The target is a YmaF family protein from Bacillota, and the sequence shown may be a single domain of it. The binder is an 80-residue minibinder.

Target sequence: MAHTSLHVHDHTGLTTCNDEHCHIHPGVTTPPVPYGDNHYHEIIGQTTYQDGHYHSYRANTTLAAYLPNGYHTHYASFETSFADGHVHSIMGYVMPVKPEIE

Starting binder: GRREIRLLPPKLIKKSDDTVEIILRYIDKDGNERVETFEVKVPDGLIVDGTSVNIFLIDNVIVVVVAVGPRIIDKIVINV

A model of the two together, with the target as the first chain:
Amino acid sequence: MAHTSLHVHDHTGLTTCNDEHCHIHPGVTTPPVPYGDNHYHEIIGQTTYQDGHYHSYRANTTLAAYLPNGYHTHYASFETSFADGHVHSIMGYVMPVKPEIE
Amino acid sequence: GRREIRLLPPKLIKKSDDTVEIILRYIDKDGNERVETFEVKVPDGLIVDGTSVNIFLIDNVIVVVVAVGPRIIDKIVINV
Repeated sequence: MAHTSLHVHDHTGLTTCNDEHCHIHPGVTTPPVPYGDNHYHEIIGQTTYQDGHYHSYRANTTLAAYLPNGYHTHYASFETSFADGHVHSIMGYVMPVKPEIE
Repeated sequence: GRREIRLLPPKLIKKSDDTVEIILRYIDKDGNERVETFEVKVPDGLIVDGTSVNIFLIDNVIVVVVAVGPRIIDKIVINV
């Protein structure tokens, strides 16, 4: 698959803040999941440990939004797991990638 | 090639009810501050306060995604 090479996107960022604390959701997406002539990724992981707890998350990105010069990005908007009596939201664009074409 | 490119905080200036000016600032590989400006028209029904400017530095490329949530309204790639 020449134009859908194996790649991942850095999704690292801050959750929304709740009760004056927030977490970092560190890491990269899964490799691409094909969907028609496009693809998406999953964002799976745990937040940093803050305020005596952490959250987990698992969600899909949108399909690729293509950018100039062969880059693309994805949007994601989801809630973390319930922990310590609350959730946080995670939303935004992942680090764009220009995949290699062989 | 070794690169010491560094993004500085951008400036977002409301020009009108449907227009925002984005001032992209970075330190280039020679240590000089560079300034790129561009103007984005925000589509009907969206407001400047709902607009996000997502700026990424990838090696020697700056990628700018201007959006309201999942809706991209401008996209720019700059080789630096």

The site is a largely hydrophobic stretch of target strands and loops, including Leu67, Pro68, Tyr71, Tyr75 and Tyr93 through Pro96. The binder meets it with strands 4 to 6 and a connecting loop. All structures and binding outcomes here are computed, and none is measured.

Each variant is built on and compared with the reference, the best design so far. Substitutions are always in the binder.

## Variant 1: F56Y/I58N/I72F

Binder Phe56 lies against target Tyr93, Val94, Met95 and Pro96, Ile58 against Tyr71, Met95 and Pro96, and Ile72 against Tyr93. Would this variant be preferred over the reference?

Result: No, the reference is predicted to bind far better. The variant finds no reliable placement. Added polarity at hydrophobic contacts may contribute, but the three effects cannot be separated.

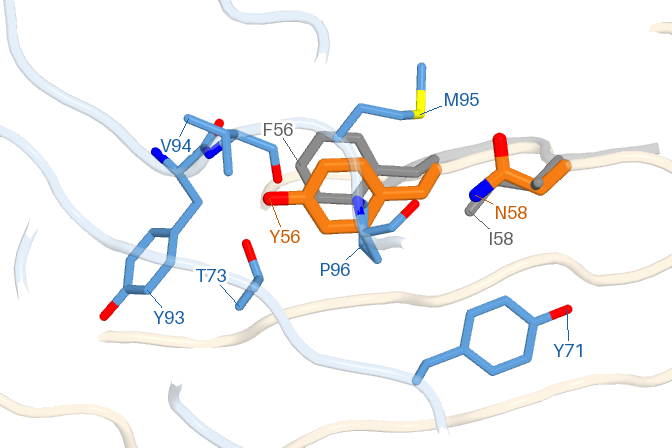
F56Y and I58N on the reference pose, with old side chains gray, new ones orange and target residues, including Tyr71, Tyr93 and Pro96, blue. Throughout, dashed lines are the polar contacts of just the one model drawn; a bond that most other predictions lack is treated as absent in the text.

## Variant 2: V65A/A67P/V77E

Binder Val65 touches target Leu67 and Tyr93, Ala67 touches Tyr93, and Val77 touches Pro68. Does binding survive these substitutions intact?

Result: No, predicted binding weakens sharply, and the model cannot dock the variant with confidence. Lost bulk, a proline within a strand and a charge beside target Pro68 are all possible causes.

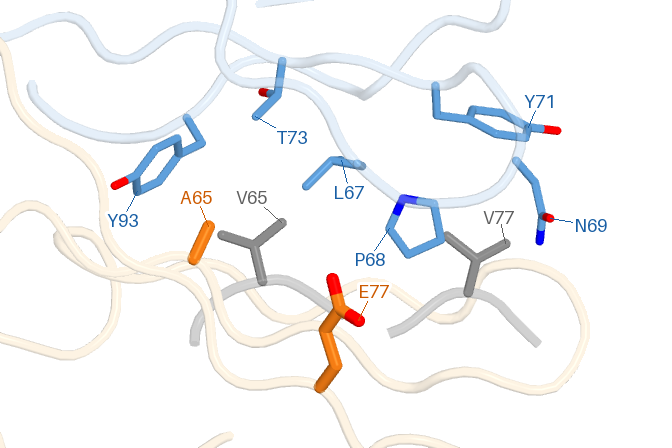
V65A and V77E near target Leu67, Pro68 and Tyr93.

## Variant 3: F56Y

Binder Phe56, in strand 4, spans target Tyr93 through Pro96. Does F56Y alone help or hurt?

Result: It hurts predicted binding. Tyr56 keeps Met95 and Pro96 but loses Tyr93 and Val94, and neighboring contacts rearrange. The added hydroxyl probably suits this nonpolar surface poorly.

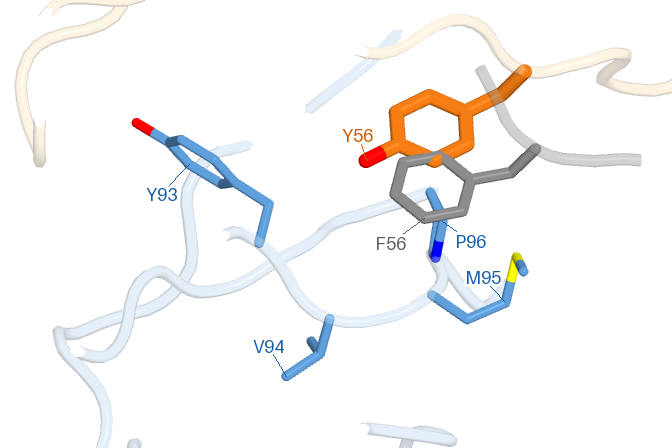
F56Y beside target Tyr93, Val94, Met95 and Pro96.

## Variant 4: P70K/R71D/I72L

Binder Pro70 rests on target Tyr75 and forms a backbone hydrogen bond to Tyr93. Arg71 grazes Tyr93, and Ile72 sits against it. Should this combination be prioritized when choosing binders to make?

Result: No, predicted binding falls. The new residues keep the same partners, so the contacts do not explain the loss.

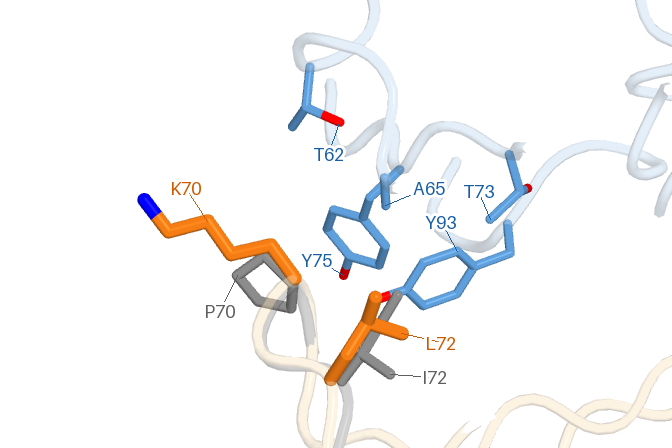
P70K and I72L near target Tyr75 and Tyr93.

## Variant 5: P70N

This substitution changes only Pro70, the binder loop residue meeting target Tyr75 and Tyr93. Does the binder bind better with P70N?

Result: No, it is predicted to bind about the same. Asn70 still touches Tyr75 but loses the backbone hydrogen bond, suggesting that neither this bond nor proline is essential.

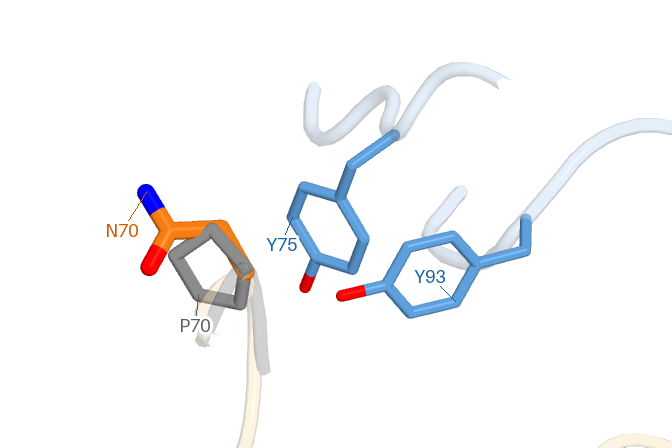
P70N beside target Tyr75 and Tyr93.

## Variant 6: F56W

Binder Phe56 covers the target patch from Tyr93 to Pro96. Would F56W be preferred over the reference?

Result: Yes, it is predicted to bind better and becomes the reference. Trp56 keeps the same partners. Its larger ring system probably covers them more fully, without tyrosine's projecting hydroxyl.

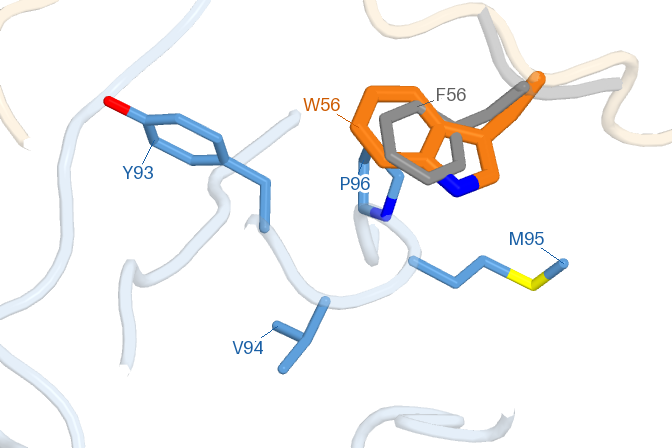
F56W against target Tyr93, Val94, Met95 and Pro96.

## Variant 7: K11E/I47D/I58L

Binder Lys11 and Ile47 have no consistent target contact, while Ile58, in strand 4, now touches Tyr71 and Pro96. Does binding survive these substitutions intact?

Result: Yes, and it is predicted to improve. All three carry forward with Trp56 as the new reference.

The binder shifts. Leu58 keeps Tyr71 and Pro96, adds Leu67 and forms a backbone hydrogen bond to Asn69. Binder Trp56 trades Val94 and Met95 for Leu67 and Thr73, Asp59 gains Asn69, and Val61 leaves Tyr71. Leucine's different branching may allow this fit. Glu11 and Asp47 still lack steady contacts, but no substitution is tested alone, so none can take the credit.

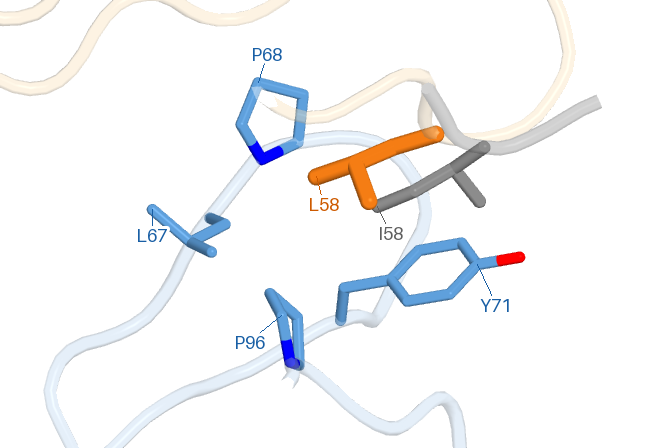
I58L near target Leu67, Tyr71 and Pro96, with the earlier binder laid onto the new pose.

## Variant 8: V61L

Binder Val61, in strand 5, only brushes target Pro68 and Asn69. Does V61L help or hurt?

Result: Neither, by prediction, so Val61 stays. Leu61 meets both residues more closely, but binder Leu58, Asp59 and Asn60 lose interactions with Asn69. The gains and losses may cancel.

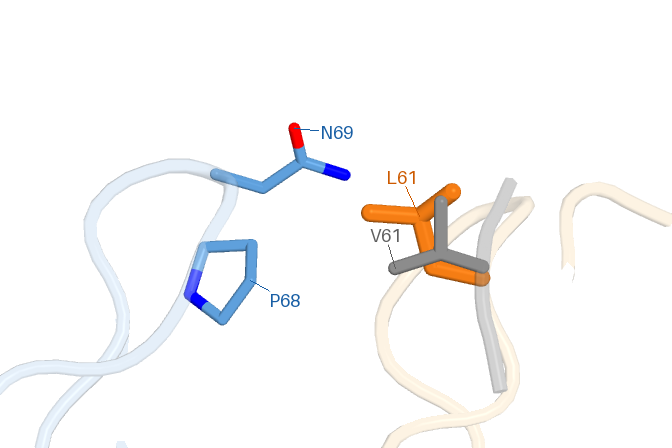
V61L beside target Pro68 and Asn69.

## Variant 9: D59T

Binder Asp59, in a loop, touches target Asn69 and Tyr71, hydrogen-bonds to Tyr71 and forms a salt bridge with Lys98. Should D59T be prioritized?

Result: No, predicted binding falls steeply. Thr59 only grazes Tyr71, and binder Trp56 and Leu58 both lose Leu67. Neutral threonine cannot form the salt bridge, which probably helps hold the binder in position.

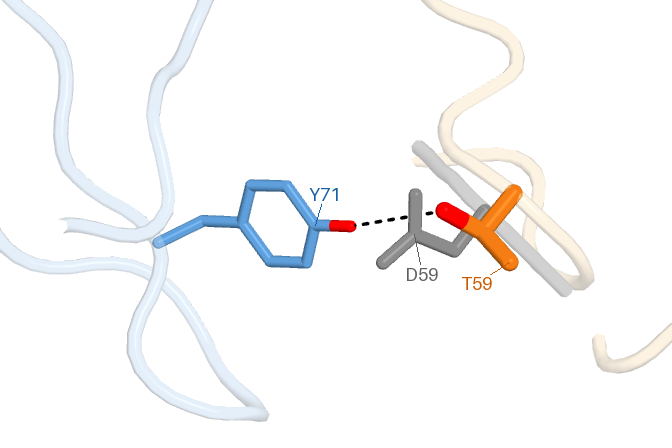
D59T near target Tyr71, with the reference laid onto the variant's pose.

## Variant 10: V65L

Binder Val65, in strand 5, now makes only slight contact with target Leu67. Does the binder bind better with V65L?

Result: No, predicted binding is about the same, so Val65 stays. Leu65 reaches Tyr93, but this contact apparently adds little.

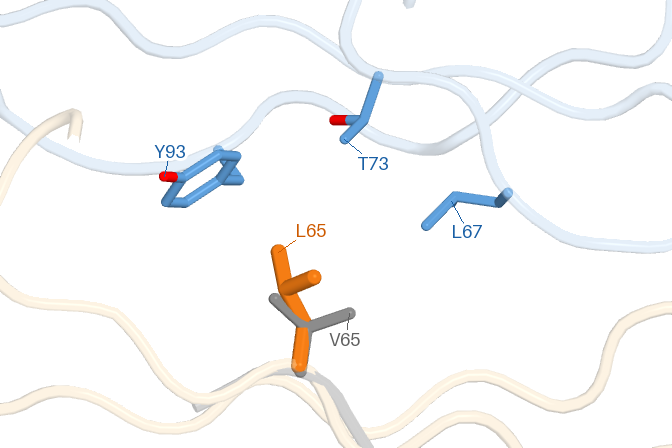
V65L near target Leu67, Thr73 and Tyr93.

## Variant 11: D59Y

Binder Asp59 links target Asn69, Tyr71 and Lys98. Would D59Y be preferred over the reference?

Result: No, the reference is predicted to bind far better. No dependable binding arrangement emerges. Like threonine, tyrosine removes the negative charge, and its bulk may also crowd the loop.

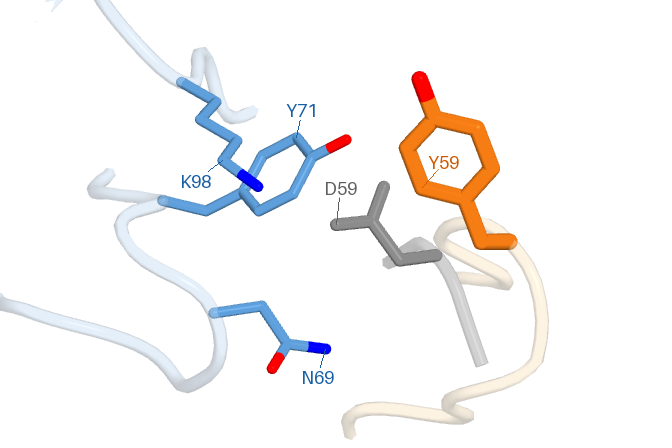
D59Y laid onto the reference pose near target Asn69, Tyr71 and Lys98.

## Variant 12: W56M

Binder Trp56 lies against target Leu67, Thr73, Tyr93 and Pro96. Does binding survive W56M intact?

Result: No, it is predicted to weaken greatly. Met56 keeps only Leu67 and Pro96, while binder Asn54 loses Tyr93 and Asp59 loses Asn69. A slim, flexible chain probably cannot span the surface that a broad ring covers.

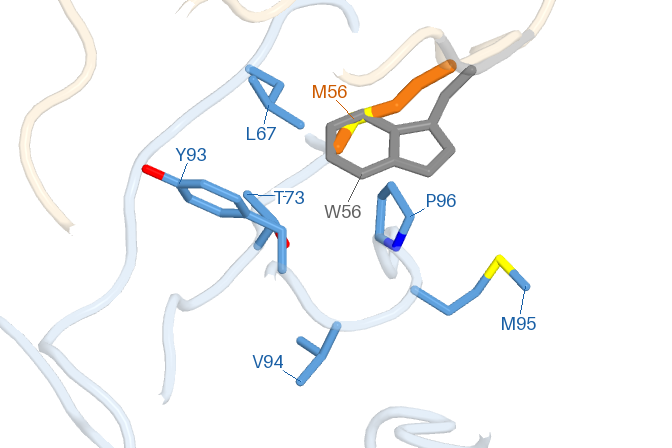
W56M among target Leu67, Thr73, Tyr93 and Pro96.

## Variant 13: L58D

Binder Leu58 nestles among target Leu67, Tyr71 and Pro96, with its backbone hydrogen-bonded to Asn69. Does L58D help or hurt?

Result: It hurts in the prediction. Asp58 keeps only Tyr71, to which it forms a hydrogen bond. The binder shifts, returning Trp56 to Val94 and Met95. The new bond apparently cannot replace the lost hydrophobic contact.

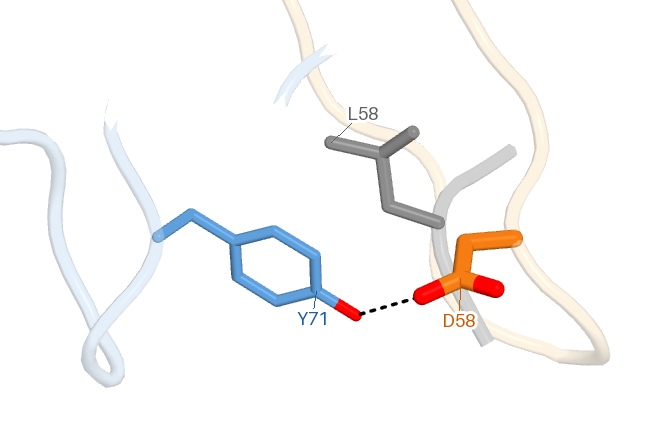
L58D near target Tyr71, with the reference laid onto the variant's pose.

## Variant 14: K75F

Binder Lys75, in strand 6, hydrogen-bonds to the backbone of target Tyr66. Should K75F be prioritized?

Result: No, computed binding drops sharply. Phe75 gains Leu67, Pro68 and Tyr71 but loses the hydrogen bond. The binder moves, and Trp56 and Leu58 both leave Leu67. The new ring may compete for surface that those residues use better.

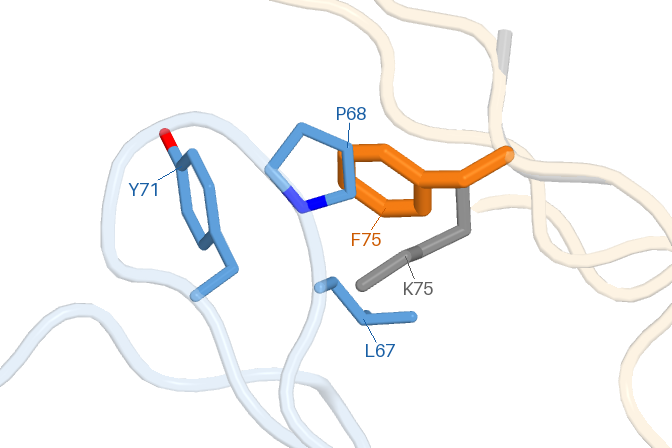
K75F near target Leu67, Pro68 and Tyr71, with the reference laid onto the variant's pose.

## Variant 15: L58F

Binder Leu58 touches target Leu67, Tyr71 and Pro96 and bonds through its backbone to Asn69. Does the binder bind better with L58F?

Result: No, it is predicted to bind much worse. Phe58 keeps the hydrophobic partners, but binder residues 58 to 60 lose their hold on Asn69, and Asp59 loses its salt bridge to Lys98. The larger ring probably displaces the adjoining loop. Since V61L gives up Asn69 interactions without a net penalty, the salt bridge may be the costlier loss.

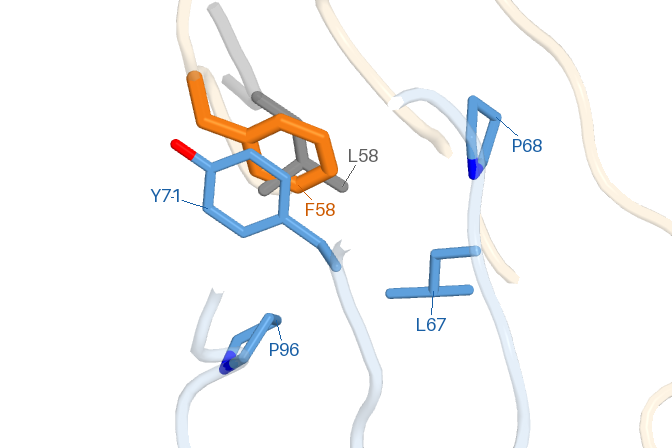
L58F among target Leu67, Pro68, Tyr71 and Pro96.

## Variant 16: R71L

Binder Arg71, in strand 6, makes only glancing contact with target Tyr93. Would R71L be preferred over the reference?

Result: No, neither is predicted to bind better, so Arg71 stays. Leu71 is just as marginal a contact, suggesting that this side chain contributes little.

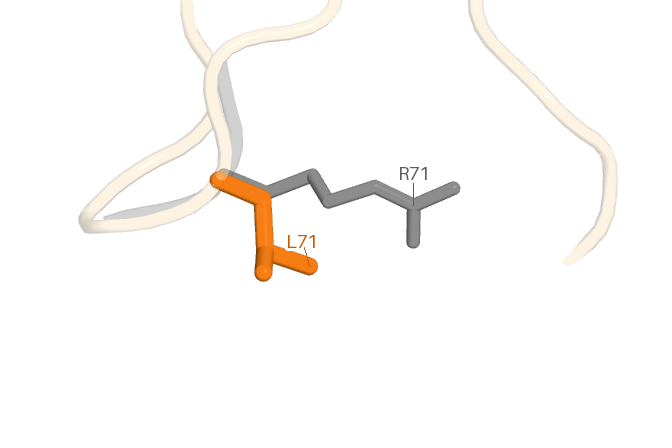
R71L, with no target residue close enough to be drawn.

## What the target wants

The best design is variant 7, carrying K11E/I47D/F56W/I58L relative to the start. It is predicted to bind far better than the starting binder, with a confidently modelled interface.

Final binder: GRREIRLLPPELIKKSDDTVEIILRYIDKDGNERVETFEVKVPDGLDVDGTSVNIWLLDNVIVVVVAVGPRIIDKIVINV

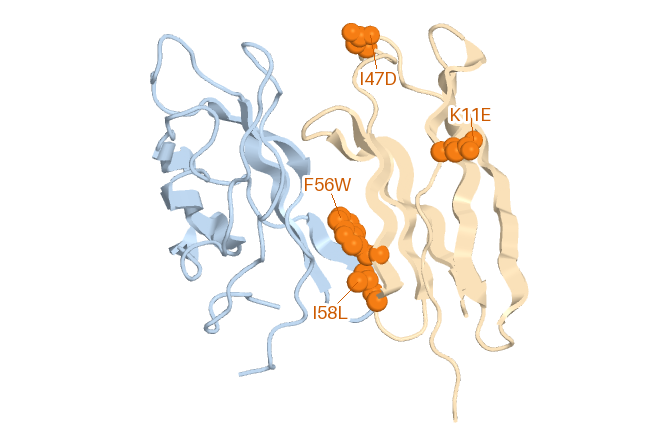
The final complex, with the target pale blue, the binder pale orange and the substituted side chains as orange spheres.

The predictions favor an interface carried by binder positions 56, 58, 59 and 75. Position 56 needs a broad aromatic side chain, with tryptophan the best of those tried, covering target Leu67, Thr73, Tyr93 and Pro96. Position 58 suits a medium aliphatic residue such as leucine among Leu67, Tyr71 and Pro96. Aspartate at 59 pairs with target Tyr71 and Lys98, and lysine at 75 bonds to the backbone of Tyr66.

Binder Asn54, Ala67, Gly69 and Ile72 surround target Tyr93, though none is tested alone. Positions 61, 65, 70 and 71 each tolerate the single substitution tried, without predicted gain.

The predictions argue against tyrosine or methionine at 56, aspartate or phenylalanine at 58, losing the charge at 59, and phenylalanine at 75. Added hydrophobic bulk appears useful only where it fits without displacing the polar contacts around it.